The target is a DUF4352 domain-containing protein from a marine sediment metagenome, possibly one domain of it. Its site combines an exposed strand edge, a largely hydrophobic patch beside it and several glutamates.

Target sequence: MQGQRFVIHVELGTLAANTNGFIALPFACQLIAVAAVGDNAHTATFDLGTVADPDGILDGKAPGVSDAGAYYYPADFNGAVATAGQPFPIAAEGELAWSVDFDGPTNTTAIQKASIDFWFAE

Starting binder: MKEKPKIIISGDEEILKKFAEKLKEIYKKDGNSKIFKRLMEQLEENKDLFEKLVKEIKEYEKELN

In silico complex, binder last:
């Protein structure tokens, strides 16, 4: 892997409602990993994509529970615009859209101390 | 009344410098653009980098006058 690595950390805190947002990159880079977690037993699901295809990179992944982070590497990129096993290329001024369904399919427990880390290589 | 997410960018000094340089380029192209505003908002918690960038943009604006 070439280029320097960096992380964008998104601190979400307690999530008791469905939540979404964006991150943006000022220069071309590649997404090489995503980590997501809450520190309790939750059933949340998580999507990551582009503005045009908001689940196009990660579709329906589960953030880690009980402070045990879940990591998603390129082999885990199951969205329609990603190629599994390859980093996801982002153009300069590109945006990523993320969303969290806080309660998922089975309960209504808020996620505690939720966070997402996006790992990039230049 | 949901709080705004806190966003922190971590990398070595050369990466953070590149963020600042590219943001200045984007500002010069269109300082009112949605992408510039979003990129600046992402830096608010990286306080040293943010303050340096704001100062440099103000200096650029003085040169335009």
């Amino acid at each position: 892997m070439q280029g320097q690595r960096f992380v964008i950390h998104v601190e979400l805190g307690t999530l008791a409602a469905n939540t979404n947002g964006f991150i943006a990159l000022p220069f071309a880079c590649q997404l090489i990993a995503v980590a997501a977690v809450g520190d309790n037993a939750h059933t949340a699901t998580f999507d990551l994509g582009t503005v045009a295809d908001p689940d196009g990179i990660l579709d329906g992944k589960a953030p880690g529970v009980s402070d045990a982070g879940a990591y998603y590497y390129p082999a885990d990129f199951n969205g329609a615009v990603a190629t599994a096993g390859q980093p996801f290329p982002i153009a300069a001024e590109g945006e990523l859209a993320w969303s969290v369904d806080f309660d998922g399919p089975t309960n209504t427990t808020a996620i505690q101390k939720a966070s997402i880390d996006f790992w990039f290589a230049e | 009344m949901k709080e705004k997410p806190k966003i922190i960018i971590s990398g070595d000094e050369e990466i953070l410098k590149k963020f600042a340089e590219k943001l200045k380029e984007i500002y010069k192209k269109d300082g009112n653009s949605k992408i510039f505003k979003r990129l600046m908002e992402q830096l608010e918690e990286n306080k040293d980098l943010f303050e340096k960038l704001v100062k440099e943009i103000k200096e650029y604006e003085k040169e335009l006058n």

The 65-residue binder pairs a strand with target Val7, His9 and Glu11. Its first helix lies over target Phe6, Pro26 and Phe27, and its second crosses target Phe22 to Pro26, near Glu93 and Glu95. All structures and outcomes here are computed, so effects on binding are informed guesses rather than measurements. Each trial modifies the reference, the best design so far.

## Trial 1

Compared with the reference, the binder carrying K2P/E14P/K22F shows a large predicted loss of affinity. No reliable pose emerges. Binder Lys22 originally rests on target Pro26 and Phe27, while Lys2 and Glu14 make little or no contact. Proline may disturb the first helix at position 14, but the replacements cannot be separated.

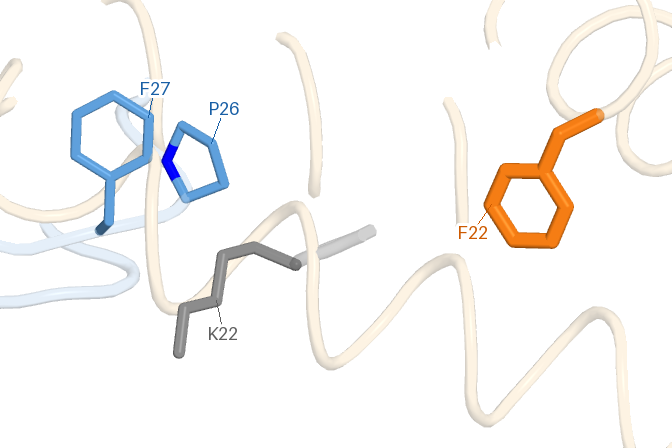
K22F, laid onto the reference pose, beside target Pro26 and Phe27, with the old side chain gray, the new one orange and target residues blue. Throughout, dashed lines are the polar contacts of just the one model drawn; the text goes by what most predictions agree on, which may be fewer bonds.

## Trial 2

Given K18R/L23K/L39A, the binder is expected to bind much worse. Its placement becomes uncertain. Alanine probably cannot fill the space of binder Leu39 against target Ala24, Leu25 and Pro26, and lysine at binder position 23 may upset helix packing. Arginine retains the charge that binder Lys18 offers target Glu122.

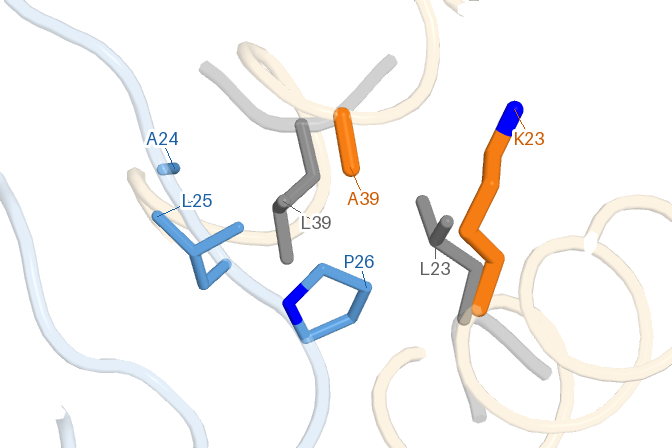
L39A and L23K, with target Ala24, Leu25 and Pro26.

## Trial 3

For S10K/K17E/A20I, predicted binding stays about level. Binder Lys10 keeps the backbone hydrogen bond to target Val7, which needs no particular side chain, and adds contact with target His9. Binder Glu14 gains a hydrogen bond to target Gln4, while positions 17 and 20 stay off the interface. The additions bring no evident benefit.

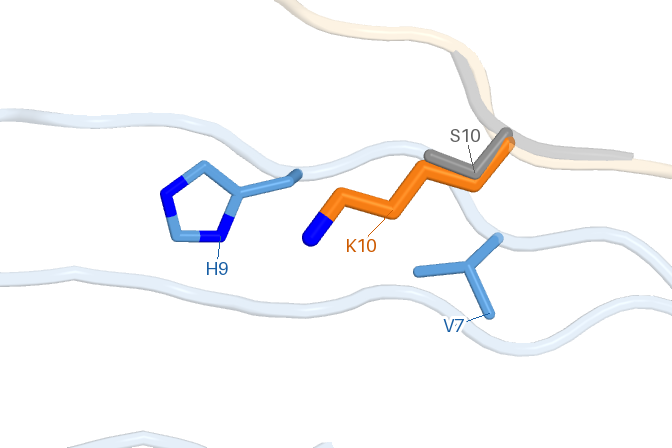
S10K, with target Val7 and His9.

## Trial 4

The I8M/I9M/K18L variant is predicted to bind less avidly than the reference. Binder Met8 preserves strand pairing and leans on target His9, while Met9 shifts from target Ile8 to Phe6, which binder Phe19 leaves. Binder Leu18 still touches target Phe27 and Glu122 but cannot form the salt bridge, a plausible cost.

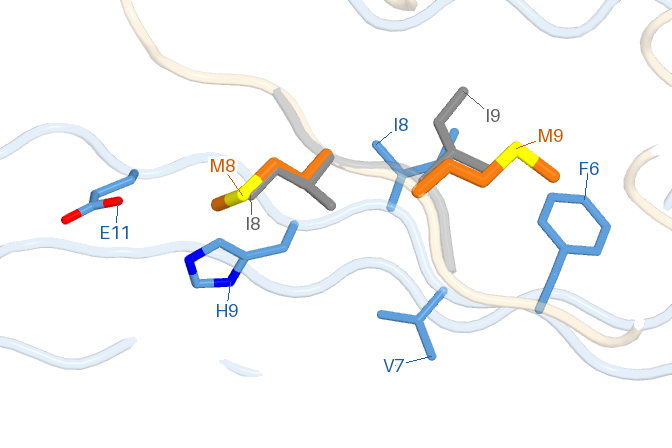
I8M and I9M, with target Phe6, Val7, Ile8, His9 and Glu11.

## Trial 5

The binder carrying D12N/K18E/Q42N shows a predicted loss of affinity. Binder Glu18 puts a negative charge beside target Glu122, presumably turning attraction into repulsion. The shorter Asn42 keeps its hydrogen bond to the backbone of target Ala24 but stops packing against that residue and target Ile23. New hydrogen bonds from binder Asn12 and Glu14 to target Gln4 apparently do not compensate.

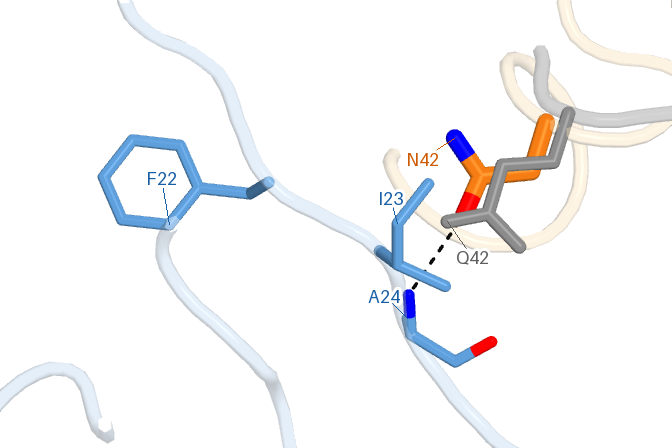
Q42N, with target Phe22, Ile23 and Ala24.

## Trial 6

With K18T/I35V/L39W, the binder is expected to bind far worse. Binder Thr18 loses target Glu122, and Val35 trades target Glu95 for Ala24. The bulky Trp39 leaves target Leu25 and Pro26, reaches target Ile8 and hydrogen-bonds to the Ala24 backbone. Binder Gln42 loses its own bond there, suggesting that tryptophan crowds the second helix.

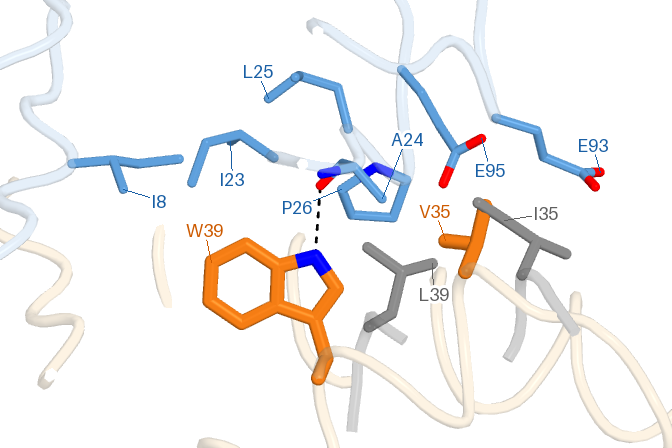
L39W and I35V, with target Ile8, Ala24, Leu25, Pro26, Glu93 and Glu95.

## Trial 7

K6A/I9L/I15F sends predicted binding sharply downward. Binder Ala6 still pairs with target Glu11, and Leu9 still touches target Ile8. The clearest change is at binder position 15: isoleucine fits among target Gln4, Phe6 and Glu122, whereas phenylalanine lies against Phe6 and Phe27. The ring may be too large for the original niche.

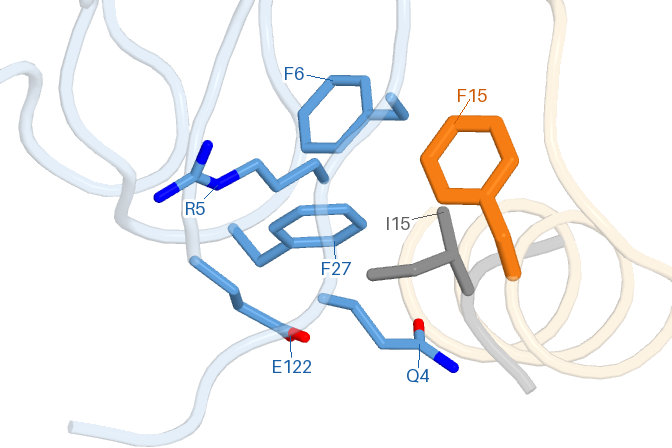
I15F, with target Gln4, Phe6, Phe27 and Glu122.

## Trial 8

The I8V/I9D/R38H variant is predicted to bind far less avidly than the reference. No dependable complex is modelled. Aspartate places a charge where binder Ile9 meets the hydrophobic target Ile8. Histidine lacks the reach and steady charge with which binder Arg38 covers target Phe22 and Ala24 and pairs with Glu95. Either could contribute.

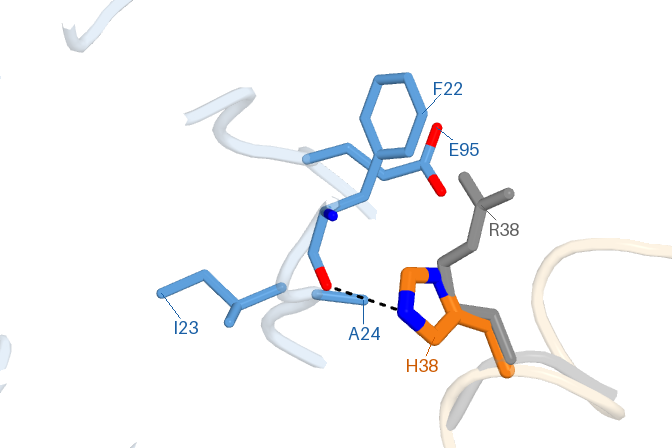
R38H, with target Phe22, Ala24 and Glu95.

## Trial 9

Against the reference, K6R/I15L/Q42L shows a steep fall in predicted affinity. Binder Arg6 adds a salt bridge to target Glu11, but Leu15 gives up target Gln4 and Glu122 for Phe27, much as phenylalanine does. Leu42 turns toward target Ile8 and has no side-chain donor for the Ala24 backbone. These losses seem to outweigh the new charge pair.

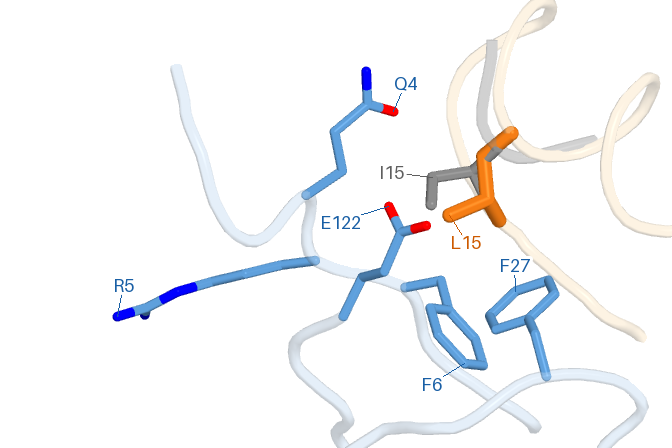
I15L, with target Gln4, Phe6, Phe27 and Glu122.

## Trial 10

If the binder is given K2R/I15R/R38E, it is expected to bind much worse. The model finds no convincing pose. Binder Arg15 would bring a long, charged group against target Phe6, and Glu38 would face target Glu95 with like charge. Binder position 2 has no steady contact to lose.

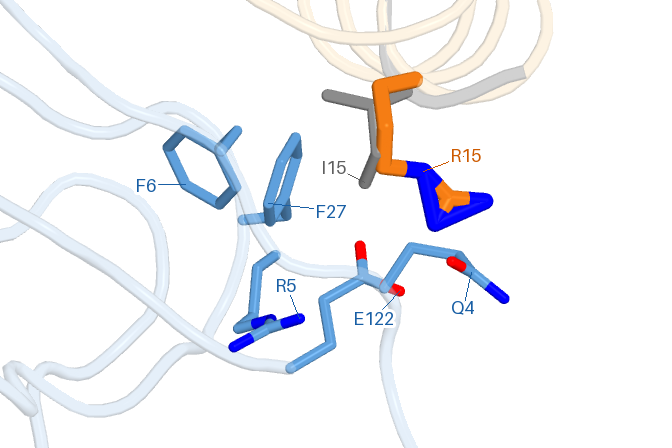
I15R, with target Gln4, Phe6, Phe27 and Glu122.

## Trial 11

For I7L/K22V/R38I, the predicted direction of binding is downward. Binder Leu7 improves contact with target Ile8, Val10 and Ile23, and Val22 stays on target Pro26 and Phe27. However, binder Ile38 only grazes target Ala24 and Glu95, forfeiting the salt bridge and the Phe22 contact, and Ile35 also leaves Glu95. That retreat probably outweighs the added packing.

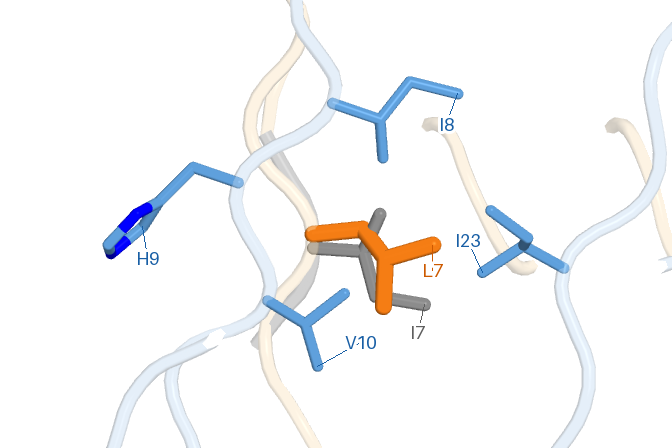
I7L, with target Ile8, His9, Val10 and Ile23.

## Trial 12

The M1G/S10H/E14K variant is predicted to bind more avidly than the reference. The contacts do not explain why: binder Gly1 stays clear of the target, His10 keeps the backbone bond to target Val7, and Lys14 merely brushes target Gln4. A more positive binder might suit this acidic site. All three replacements carry forward into the new reference.

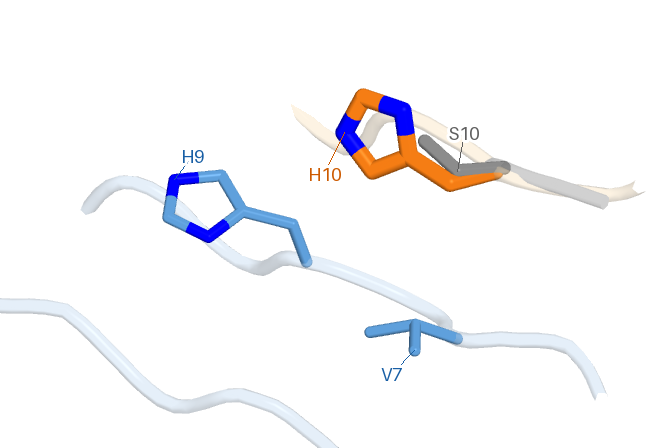
S10H, with target Val7 and His9.

## Trial 13

The binder carrying I9L/D12N/I15M shows essentially no change in predicted affinity, so the reference stands. Binder Leu9 reaches target Phe6, and Asn12 hydrogen-bonds to target Gln4. Met15 exchanges target Glu122 for Phe27 but, unlike leucine and phenylalanine, holds both Gln4 and Phe6. Its flexibility may help it fit.

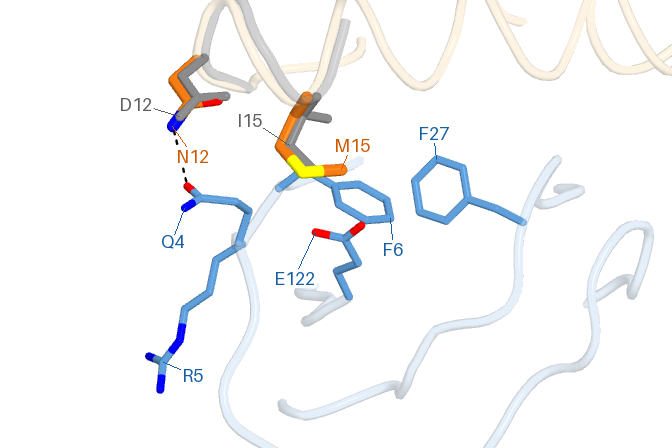
I15M and D12N, with target Gln4, Phe6, Phe27 and Glu122.

## Trial 14

Given K18R/K28E/Q42E, the binder is expected to bind far worse. Contacts explain little: binder Arg18 keeps the salt bridge to target Glu122, Glu42 is modelled with glutamine's contacts, and position 28 stays off the interface. Binder Ile7 does lose target Val10, and Leu39 loses target Leu25. Added negative charge may be unwelcome, especially against the target backbone at Ala24.

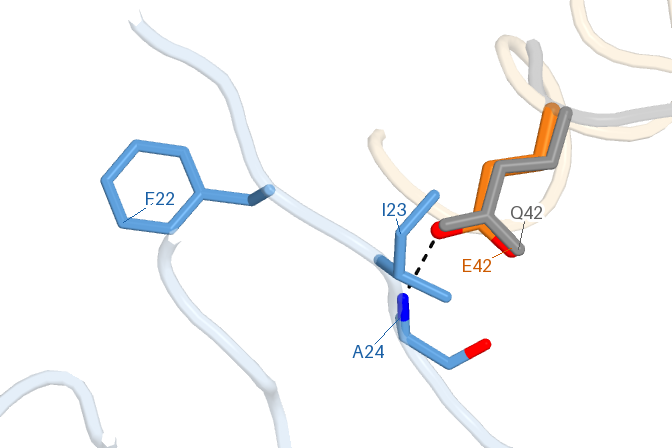
Q42E, with target Phe22, Ile23 and Ala24.

## Trial 15

H10F/R38V/L39T moves predicted binding steeply downward. The binder has no well-defined pose. Val38 cannot form a salt bridge with target Glu95, and the small, polar Thr39 seems a poor cover for target Ala24 and Pro26. The effect of binder Phe10, at the position pairing with target Val7, cannot be distinguished.

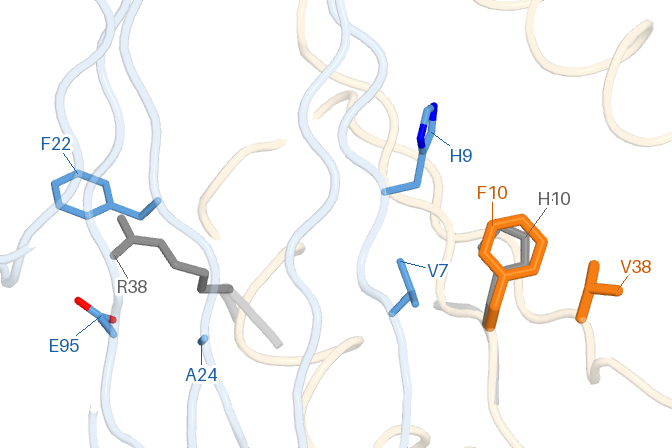
H10F and R38V, with target Val7, His9, Phe22, Ala24 and Glu95.

## Trial 16

The I15V/K22R/I35V variant is predicted to bind less avidly than the reference. Binder Arg22 preserves contact with target Pro26 and Phe27. Each valine is one carbon smaller than its predecessor: binder Val15 loses target Glu122, and Val35 loses target Glu95. With binder Ile7 also leaving target Val10, looser packing is a reasonable explanation.

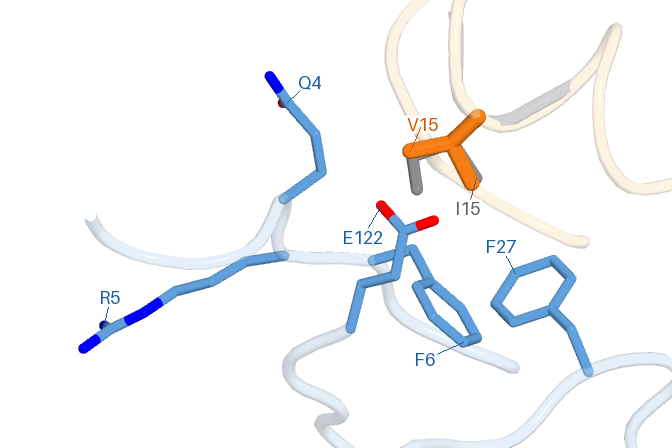
I15V, with target Gln4, Phe6 and Glu122.

## Trial 17

Compared with the reference, the binder carrying D12S/F19V/L23I shows a predicted gain in affinity. Binder Ser12 hydrogen-bonds to target Gln4, which Lys14 now packs against. Val19 releases target Phe6 but keeps Pro26 and Phe27, binder Ile23 eases away from Pro26, and Leu39 leaves target Leu25. The smaller valine may let the helix settle, although no replacement is isolated. All three carry forward.

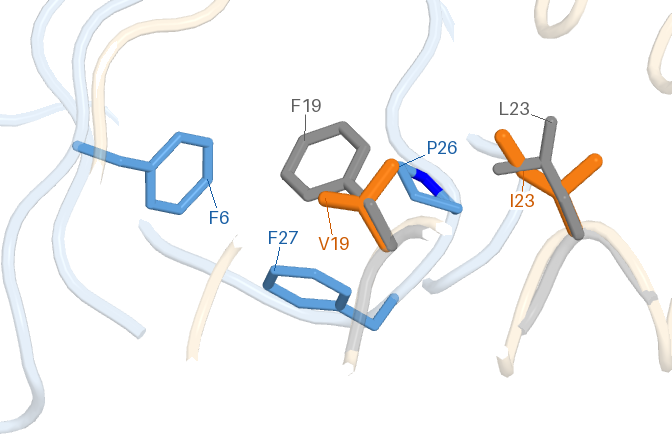
F19V and L23I, with target Phe6, Pro26 and Phe27.

## What the predictions favor

The best design comes from trial 17 and combines M1G/S10H/D12S/E14K/F19V/L23I. It has a confidently modelled interface and is predicted to bind better than the starting binder.

Final binder: GKEKPKIIIHGSEKILKKVAEKIKEIYKKDGNSKIFKRLMEQLEENKDLFEKLVKEIKEYEKELN

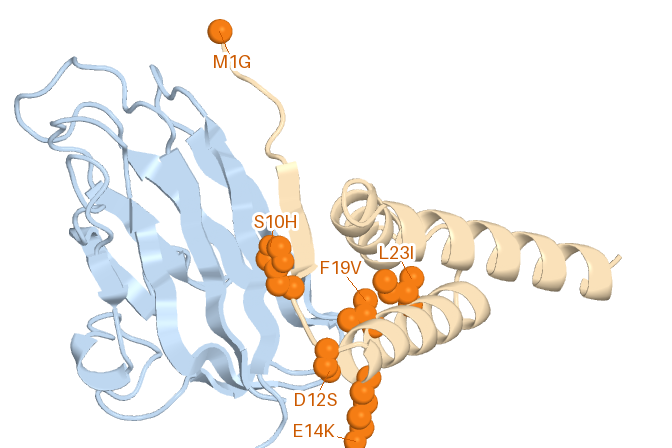
The final complex, with the target pale blue, the binder pale orange and side chains that differ from the start as orange spheres.

Since replacements always come in groups, preferences at single positions are inferences. The predictions favor a strand whose positions 6, 8 and 10 pair with the backbone of target Glu11, His9 and Val7. Binder Pro5 and Ile7 add hydrophobic contact around target Val10, and position 9 is best kept nonpolar.

In the binder's first helix, they favor isoleucine, or perhaps methionine, at position 15 against target Gln4 and Phe6. Lys18 supplies both an aliphatic stem for target Phe27 and a charge for Glu122. Binder Val19, Lys22 and Ile26 cover the target's Pro26 region, with no apparent need for a ring at 19, and Lys29 pairs with target Glu93. Small polar Ser12, in the preceding loop, suits target Gln4.

In the second helix, they favor Ile35 against target Glu93 and Glu95, Arg38 for the Glu95 salt bridge, medium-sized Leu39 over target Ala24 and Pro26, and Gln42 for the Ala24 backbone. Every variant altering binder position 18, 35, 38, 39 or 42 is predicted to bind worse. The changes to avoid are acids facing the target's glutamates, shrinking or enlarging Leu39, and extra contacts gained at the expense of these anchors.